Client: The target is an SMI1/KNR4 family protein: MSIEKEAREFKEKTGIELPVSLVELYKEKGNGGFGPDCGMLGIITGHKTDLDDSILSLYQSFCSGDPDDPNWVWPKELVPFIHVGCAIHYCIDSTSSASSVIEFDPTDYASEVGPKDHFREVCPSFMEWVASNV

The starting nanobody is: QVQLVESGGGLVQAGGSLRLSCAASGSISGAIFTGWYRQAPGKQRELVAAIIGGRVLYYADSVKGRFTLSRDNAKNTVYLQMNSLKPEDTAVYYCNVNGSDDYWGQGTQVTVSS

The two are predicted to dock like this:
Amino acid sequence: MSIEKEAREFKEKTGIELPVSLVELYKEKGNGGFGPDCGMLGIITGHKTDLDDSILSLYQSFCSGDPDDPNWVWPKELVPFIHVGCAIHYCIDSTSSASSVIEFDPTDYASEVGPKDHFREVCPSFMEWVASNV
Amino acid sequence: QVQLVESGGGLVQAGGSLRLSCAASGSISGAIFTGWYRQAPGKQRELVAAIIGGRVLYYADSVKGRFTLSRDNAKNTVYLQMNSLKPEDTAVYYCNVNGSDDYWGQGTQVTVSS
Repeated sequence: MSIEKEAREFKEKTGIELPVSLVELYKEKGNGGFGPDCGMLGIITGHKTDLDDSILSLYQSFCSGDPDDPNWVWPKELVPFIHVGCAIHYCIDSTSSASSVIEFDPTDYASEVGPKDHFREVCPSFMEWVASNV
Repeated sequence: QVQLVESGGGLVQAGGSLRLSCAASGSISGAIFTGWYRQAPGKQRELVAAIIGGRVLYYADSVKGRFTLSRDNAKNTVYLQMNSLKPEDTAVYYCNVNGSDDYWGQGTQVTVSS
């Protein structure tokens, strides 16, 4: 399946349009498996996590959350594209013009006290992140 | 307020198995993060396995294929099945549930003899 076909299927299944910068990168480099850490994830097929997740399956898992917890709400615009270790994922913000890169850290550092901020911006532009890391 | 109680630790020979349990006094199904950490003497605490949003999404490289994390929401209990144990797995194992508050168990000792 072509990258364009997978990006179209992603939108059909999620309602989210993948940023053009990500789609064009994948057309150039392949359906994941390149880049830092454990490798960029394939959109639907291609490179997967050790637990067999693609961008799509991971996004759907985060959006589904726990059906018994109405307080679990995944920000719909955030699309995970790489696992960077220790359960930390980087996401692309599909609604920002530069497509910011947002870190999702579900873990707790032992010394931290108070409410957790599981999200932080690590790069204001996906293309800038790519230039430094891919 | 949720209280976490670990059990199932002990002394076992290399190649053996143990099943750790972490029983919660209340619902843990709403936690964004549920996981097991371990800490060996003189070492930093490390994340072993984690459930994020209802699915297991992390295992440390050192335990992949040997450890299995699961959760039973009806019993408010999280399990870590540890197979093919090695002396390097010797540590205190802690369960952690992170939701609106951050909860830790007291720890359970696992000792693997050669």

Consultant: Every structure and outcome here is a prediction, and none comes from a measurement.

Client: Numbering each chain sequentially, what does V56Y in the binder's CDR2 do?

Consultant: It is predicted to impair binding severely, so the starting design remains the baseline. V56 only grazes target L51, and with tyrosine there is no reliable pose. There may be too little room for a ring.

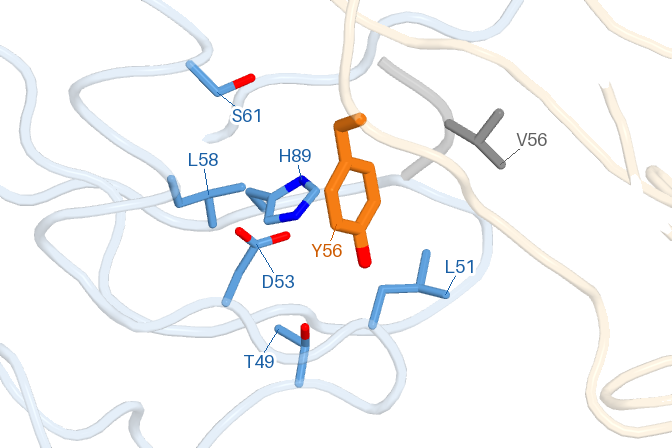
V56Y is laid onto the baseline pose near target L51, D53 and L58, with the old side chain gray, the new one orange and target residues blue. Each close-up shows one of several predicted models, with close polar atoms joined by dashes; the discussion ignores those that don't recur across predictions.

Client: What about R55E/Y58N/Y59F/N98D?

Consultant: This variant is far less likely to bind, by the model. In the baseline, R55 forms a salt bridge with target D53, Y58 lies against target H83, C86 and A87, Y59 meets target L51, and N98 skims the region around target P106. The variant cannot be placed with confidence. Charge reversal at 55 and loss of the ring at 58 are plausible causes, but neither is isolated.

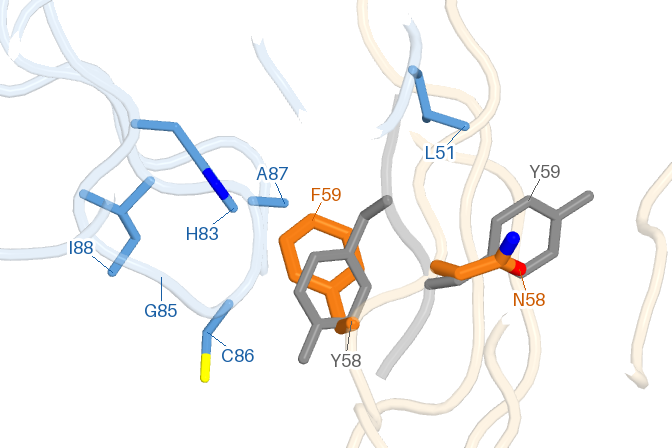
Y58N and Y59F are laid onto the baseline pose beside target L51, H83, C86 and A87.

Client: And Y58R alone?

Consultant: It is predicted to impair binding greatly. Tyrosine covers target H83, C86 and A87, whereas arginine yields no dependable pose. That largely nonpolar patch probably suits a ring better than a flexible, charged chain.

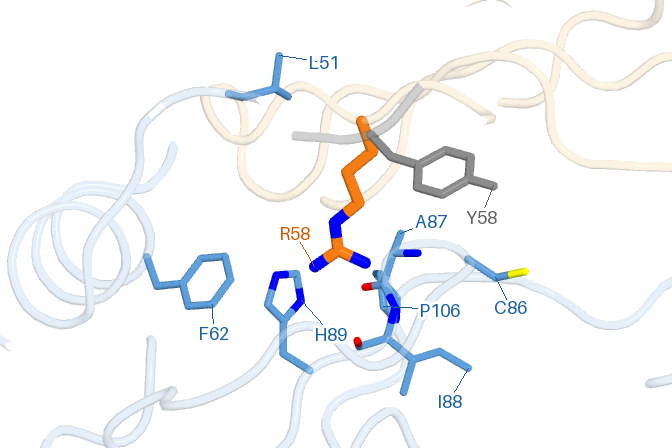
Y58R is laid onto the baseline pose near target C86 and A87.

Client: How does R55Y fare?

Consultant: By the model, it is less likely to bind. Arginine pairs with target D53 and rests against target S61, while the tyrosine variant's placement is uncertain. Tyrosine cannot form the salt bridge, which suggests the charge matters.

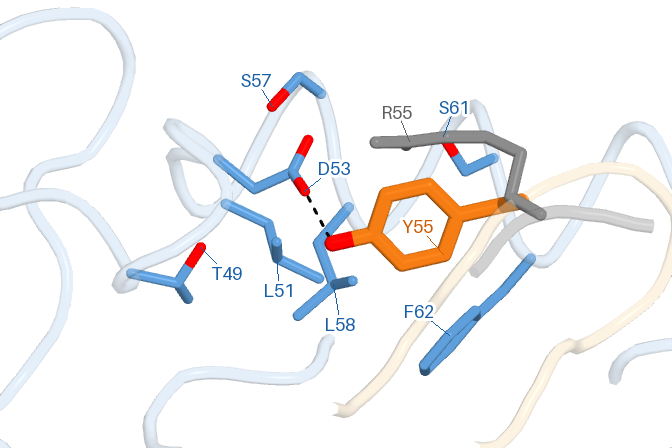
R55Y is shown with target D53, L58 and S61.

Client: What happens with F33W in CDR1?

Consultant: The edit is predicted to impair binding. F33 sits against target P106 and T107, and no convincing pose emerges with tryptophan. Its larger ring may crowd that target loop.

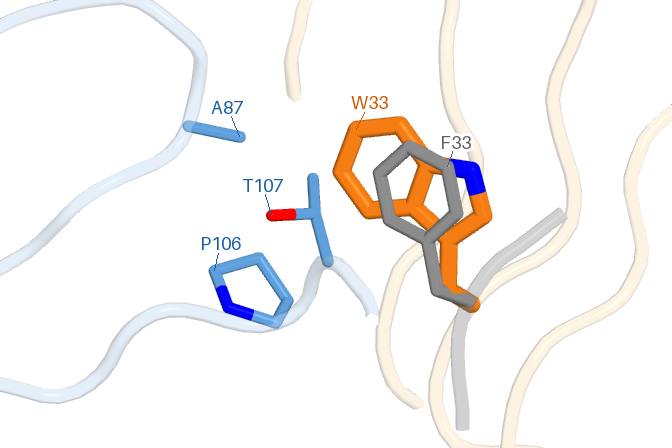
F33W is shown with target A87, P106 and T107.

Client: And F33V?

Consultant: It is about as likely to bind as the baseline, by the model, and is not kept. Valine loses the contacts with target P106 and T107. Elsewhere, binder N73 gains contact with target D68 and binder R55 leaves target S61, so gains and losses may cancel.

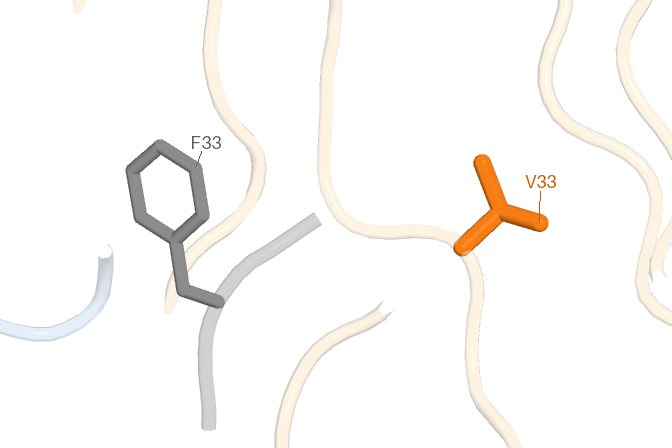
F33V is shown with the old binder laid onto the new pose and no target residue close enough to draw.

Client: What does G54Q/R55L/L57F/D102N do?

Consultant: It is predicted to impair binding sharply, leaving no trustworthy pose. G54 and D102 have little or no target contact in the baseline, but R55 pairs with target D53, and L57 nestles against the target helix at L58 and F62. Lost charge or added bulk could be responsible.

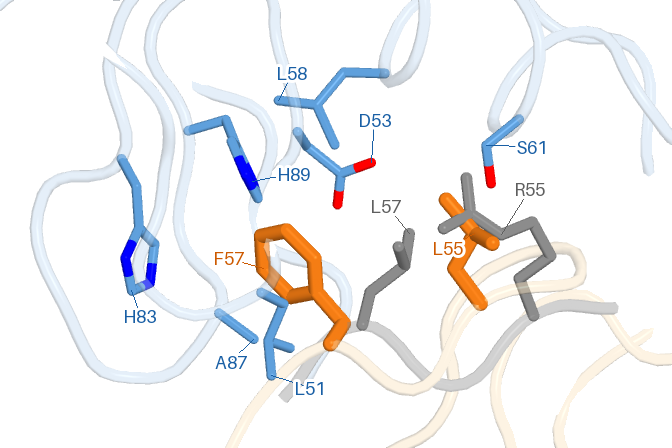
L57F and R55L are shown with target D53, L58 and S61.

Client: What about S29T in CDR1?

Consultant: This edit is predicted to improve binding and joins the baseline. Serine lightly brushes target D66, D68 and D69, while threonine has no consistent partner in this variant. The contacts do not explain the gain.

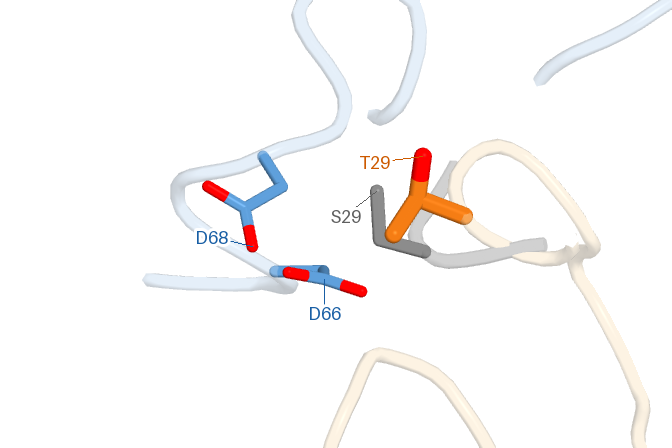
S29T is shown with target D66 and D68.

Client: And D102K in CDR3?

Consultant: The variant is less likely to bind, by the model, and is dropped. Neither residue holds a steady target contact here. The pose shifts, but no particular interaction accounts for the loss.

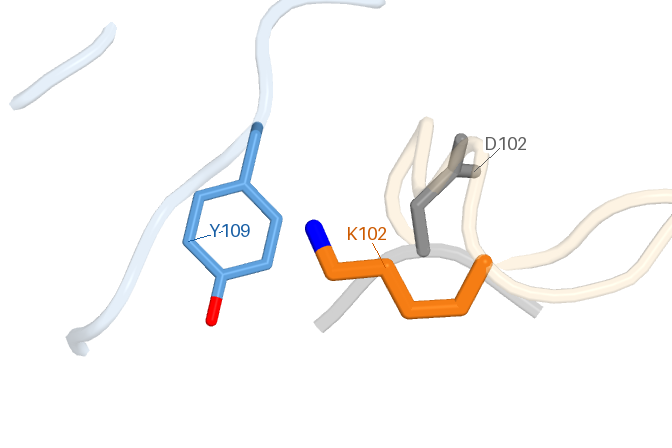
D102K is shown near target Y109, with the old binder laid onto the new pose.

Client: How does F33L fare?

Consultant: It is predicted to improve binding greatly, and the baseline now carries S29T/F33L. Leucine keeps phenylalanine's contacts with target P106 and T107, and neighbouring binder I32 now reaches P106 too. Leucine may be long enough to touch the loop, unlike valine, yet let it sit closer than either aromatic residue does.

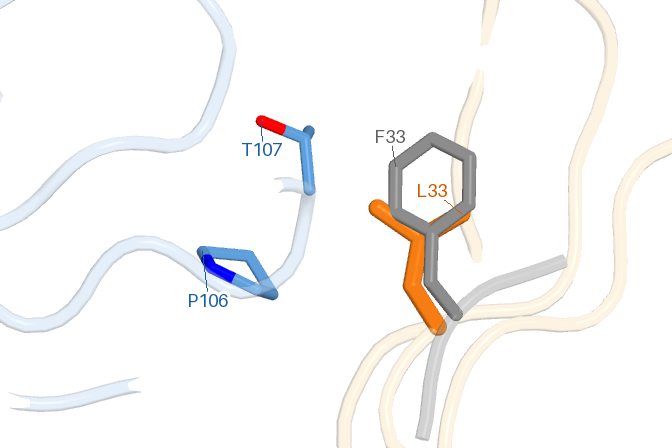
F33L is shown with target P106 and T107.

Client: What about L33F/G53L/G99L/D102K?

Consultant: By the model, this variant is much less likely to bind. Position 33 still meets target P106 and T107, and 99 stays unengaged. L53 presses on target F62, G65 and W72, where glycine made only glancing contact. K102 keeps aspartate's current contact with target Y109 and adds a hydrogen bond to the target T107 backbone. Extra contacts evidently guarantee nothing. Undoing F33L probably contributes to the loss, though the other edits may too.

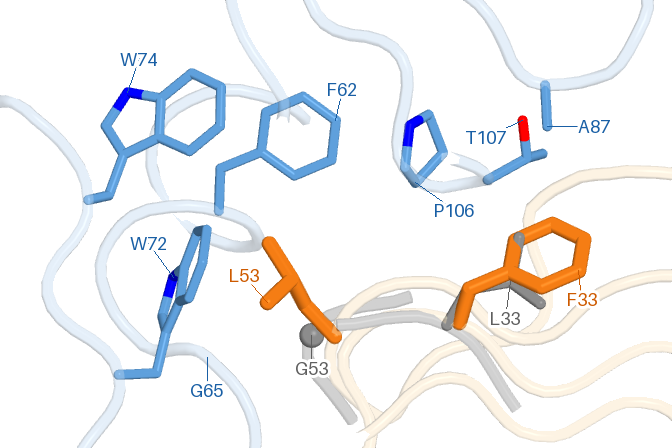
G53L and L33F are shown with target F62, G65, W72, P106 and T107.

Client: And I52H/L57Y/Y59W/S100T?

Consultant: Together they are predicted to impair binding heavily, with no credible pose. In the baseline, I52 contacts target W72, A87, F104 and P106, L57 meets target L58 and F62, Y59 meets target L51, and S100 has no steady partner. More polar or larger residues may fit these hydrophobic patches poorly, but no single edit can be blamed.

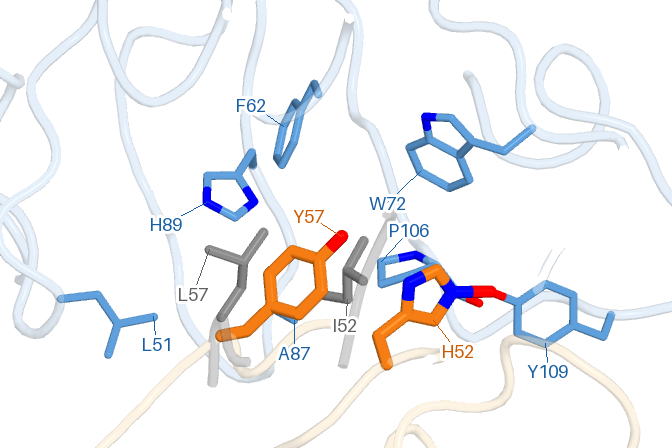
I52H and L57Y are shown with target F62, W72, A87 and P106.

Client: What does S100D do?

Consultant: It makes the nanobody less likely to bind, by the model. Aspartate reaches target Y109, which serine does not, but binder N98 loses its hydrogen bond to the target P106 backbone. That appears to be a poor trade.

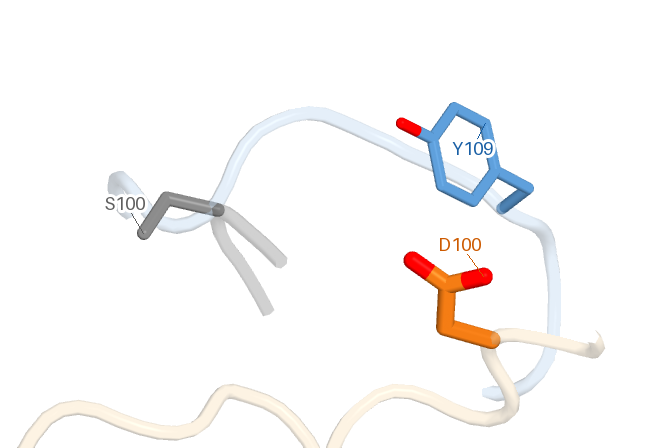
S100D is shown near target Y109, with the old binder laid onto the new pose.

Client: What about G30R in CDR1?

Consultant: It is predicted to impair binding severely. Glycine's backbone hydrogen bond to target D69 gives way to simple packing, with no salt bridge despite the opposite charges. Binder R55 gains a hydrogen bond to target S61, but the backbone geometry that glycine allows may matter more.

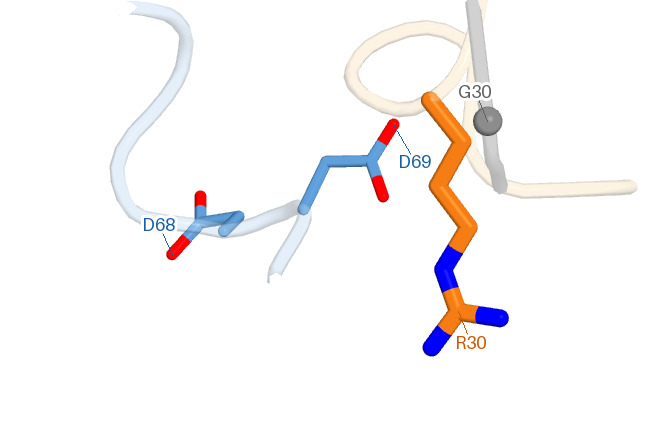
G30R is shown near target D68 and D69, with the old binder laid onto the new pose.

Client: And G99K/S100G/D101G/D102K in CDR3?

Consultant: This variant is more likely to bind, by the model, and becomes the baseline. Positions 99 and 100, previously unengaged, now skim the target loop around V113. Where D101 grazed target Y109, G101 forms a backbone-to-backbone hydrogen bond with target A110. K102 retains contact with target Y109 and bonds to the target T107 backbone. Elsewhere, binder G30 and R55 gain hydrogen bonds to target D66 and S61 respectively, and framework L47 meets target C86.

The glycines may let CDR3 settle against this loop, and added positive charge may suit the acidic target. The credit belongs to the set, especially as D102K alone was unfavorable on an earlier baseline.

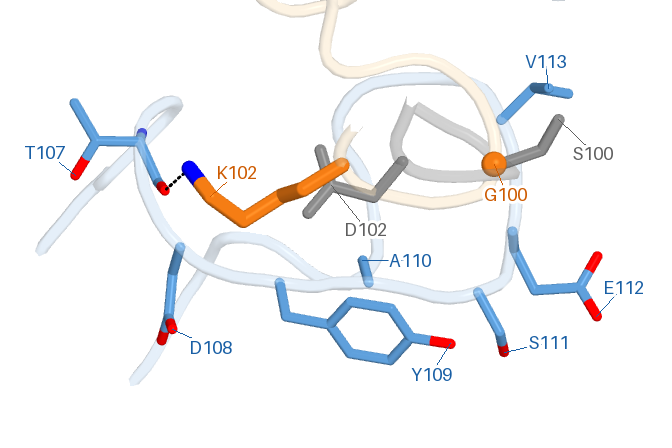
S100G and D102K are shown with the target stretch from T107 to V113.

Client: How does G53P in CDR2 fare?

Consultant: It is predicted to leave binding about unchanged and is not carried forward. Proline rests on target W72, which glycine only brushes, and binder I52 trades target F104 for F62 and W72. However, backbone hydrogen bonds from binder G30 to target D66 and from binder G54 to target G65 disappear, perhaps offsetting the new packing.

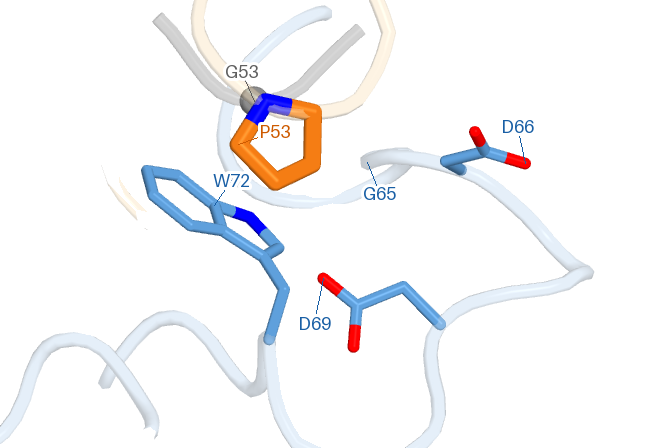
G53P is shown with target G65, D66 and W72.

Client: What about N98T in CDR3?

Consultant: By the model, it is less likely to bind, so N98 stays. Asparagine hydrogen-bonds to the target P106 backbone, while threonine merely grazes target P106, D108 and H118, probably lacking the reach. Binder G30 also loses its bond to target D66.

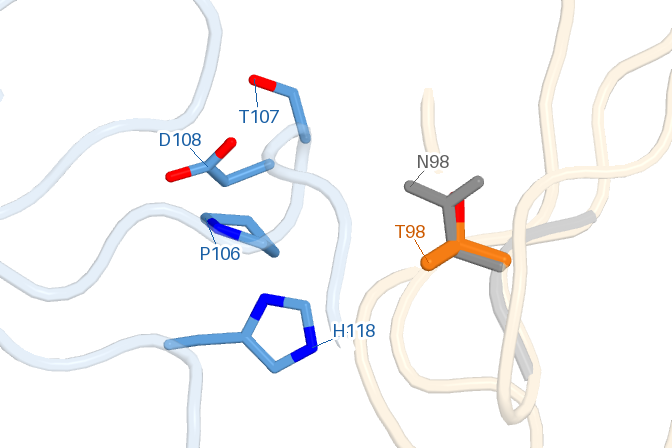
N98T is shown with target P106, D108 and H118.

Client: Which design is best overall?

Consultant: The one carrying S29T/F33L/G99K/S100G/D101G/D102K. It has a confidently predicted interface and is far more likely to bind than the start, by the model.

Its sequence is: QVQLVESGGGLVQAGGSLRLSCAASGSITGAILTGWYRQAPGKQRELVAAIIGGRVLYYADSVKGRFTLSRDNAKNTVYLQMNSLKPEDTAVYYCNVNKGGKYWGQGTQVTVSS

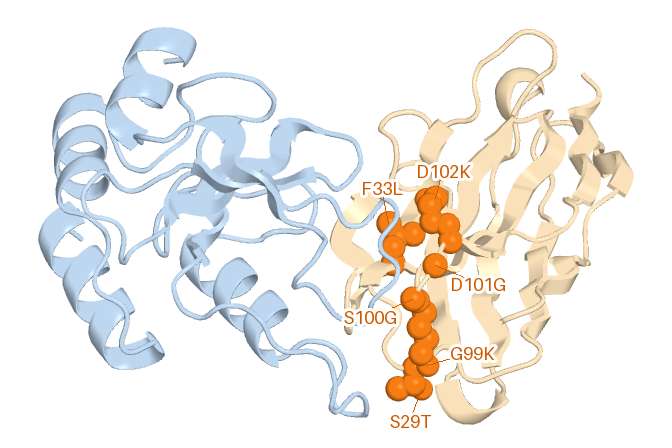
The final complex is shown with the target pale blue, the binder pale orange and side chains that differ from the start as orange spheres.

Client: What does this target want from a binder?

Consultant: The predictions favor a closely fitted hydrophobic core. Binder I32, L33 and I52 gather around target P106, with I32 also reaching target W72 and F104, and leucine is the best residue tried at 33. In CDR2, they favor L57 against the target helix, Y58 over target H83, C86 and A87, and Y59 on target L51.

Around that core, they favor positive residues facing target aspartates: binder R55, K64 and R71 pair with target D53, D50 and D66 respectively, though only R55 is probed by edits. They also favor glycines at binder 30, 54 and 101 making backbone hydrogen bonds, with binder N98 and K102 bonding to the target backbone.

They argue against tryptophan at binder 33, tyrosine at 56, arginine at 30 or 58, aspartate at 100, and giving up R55 or N98.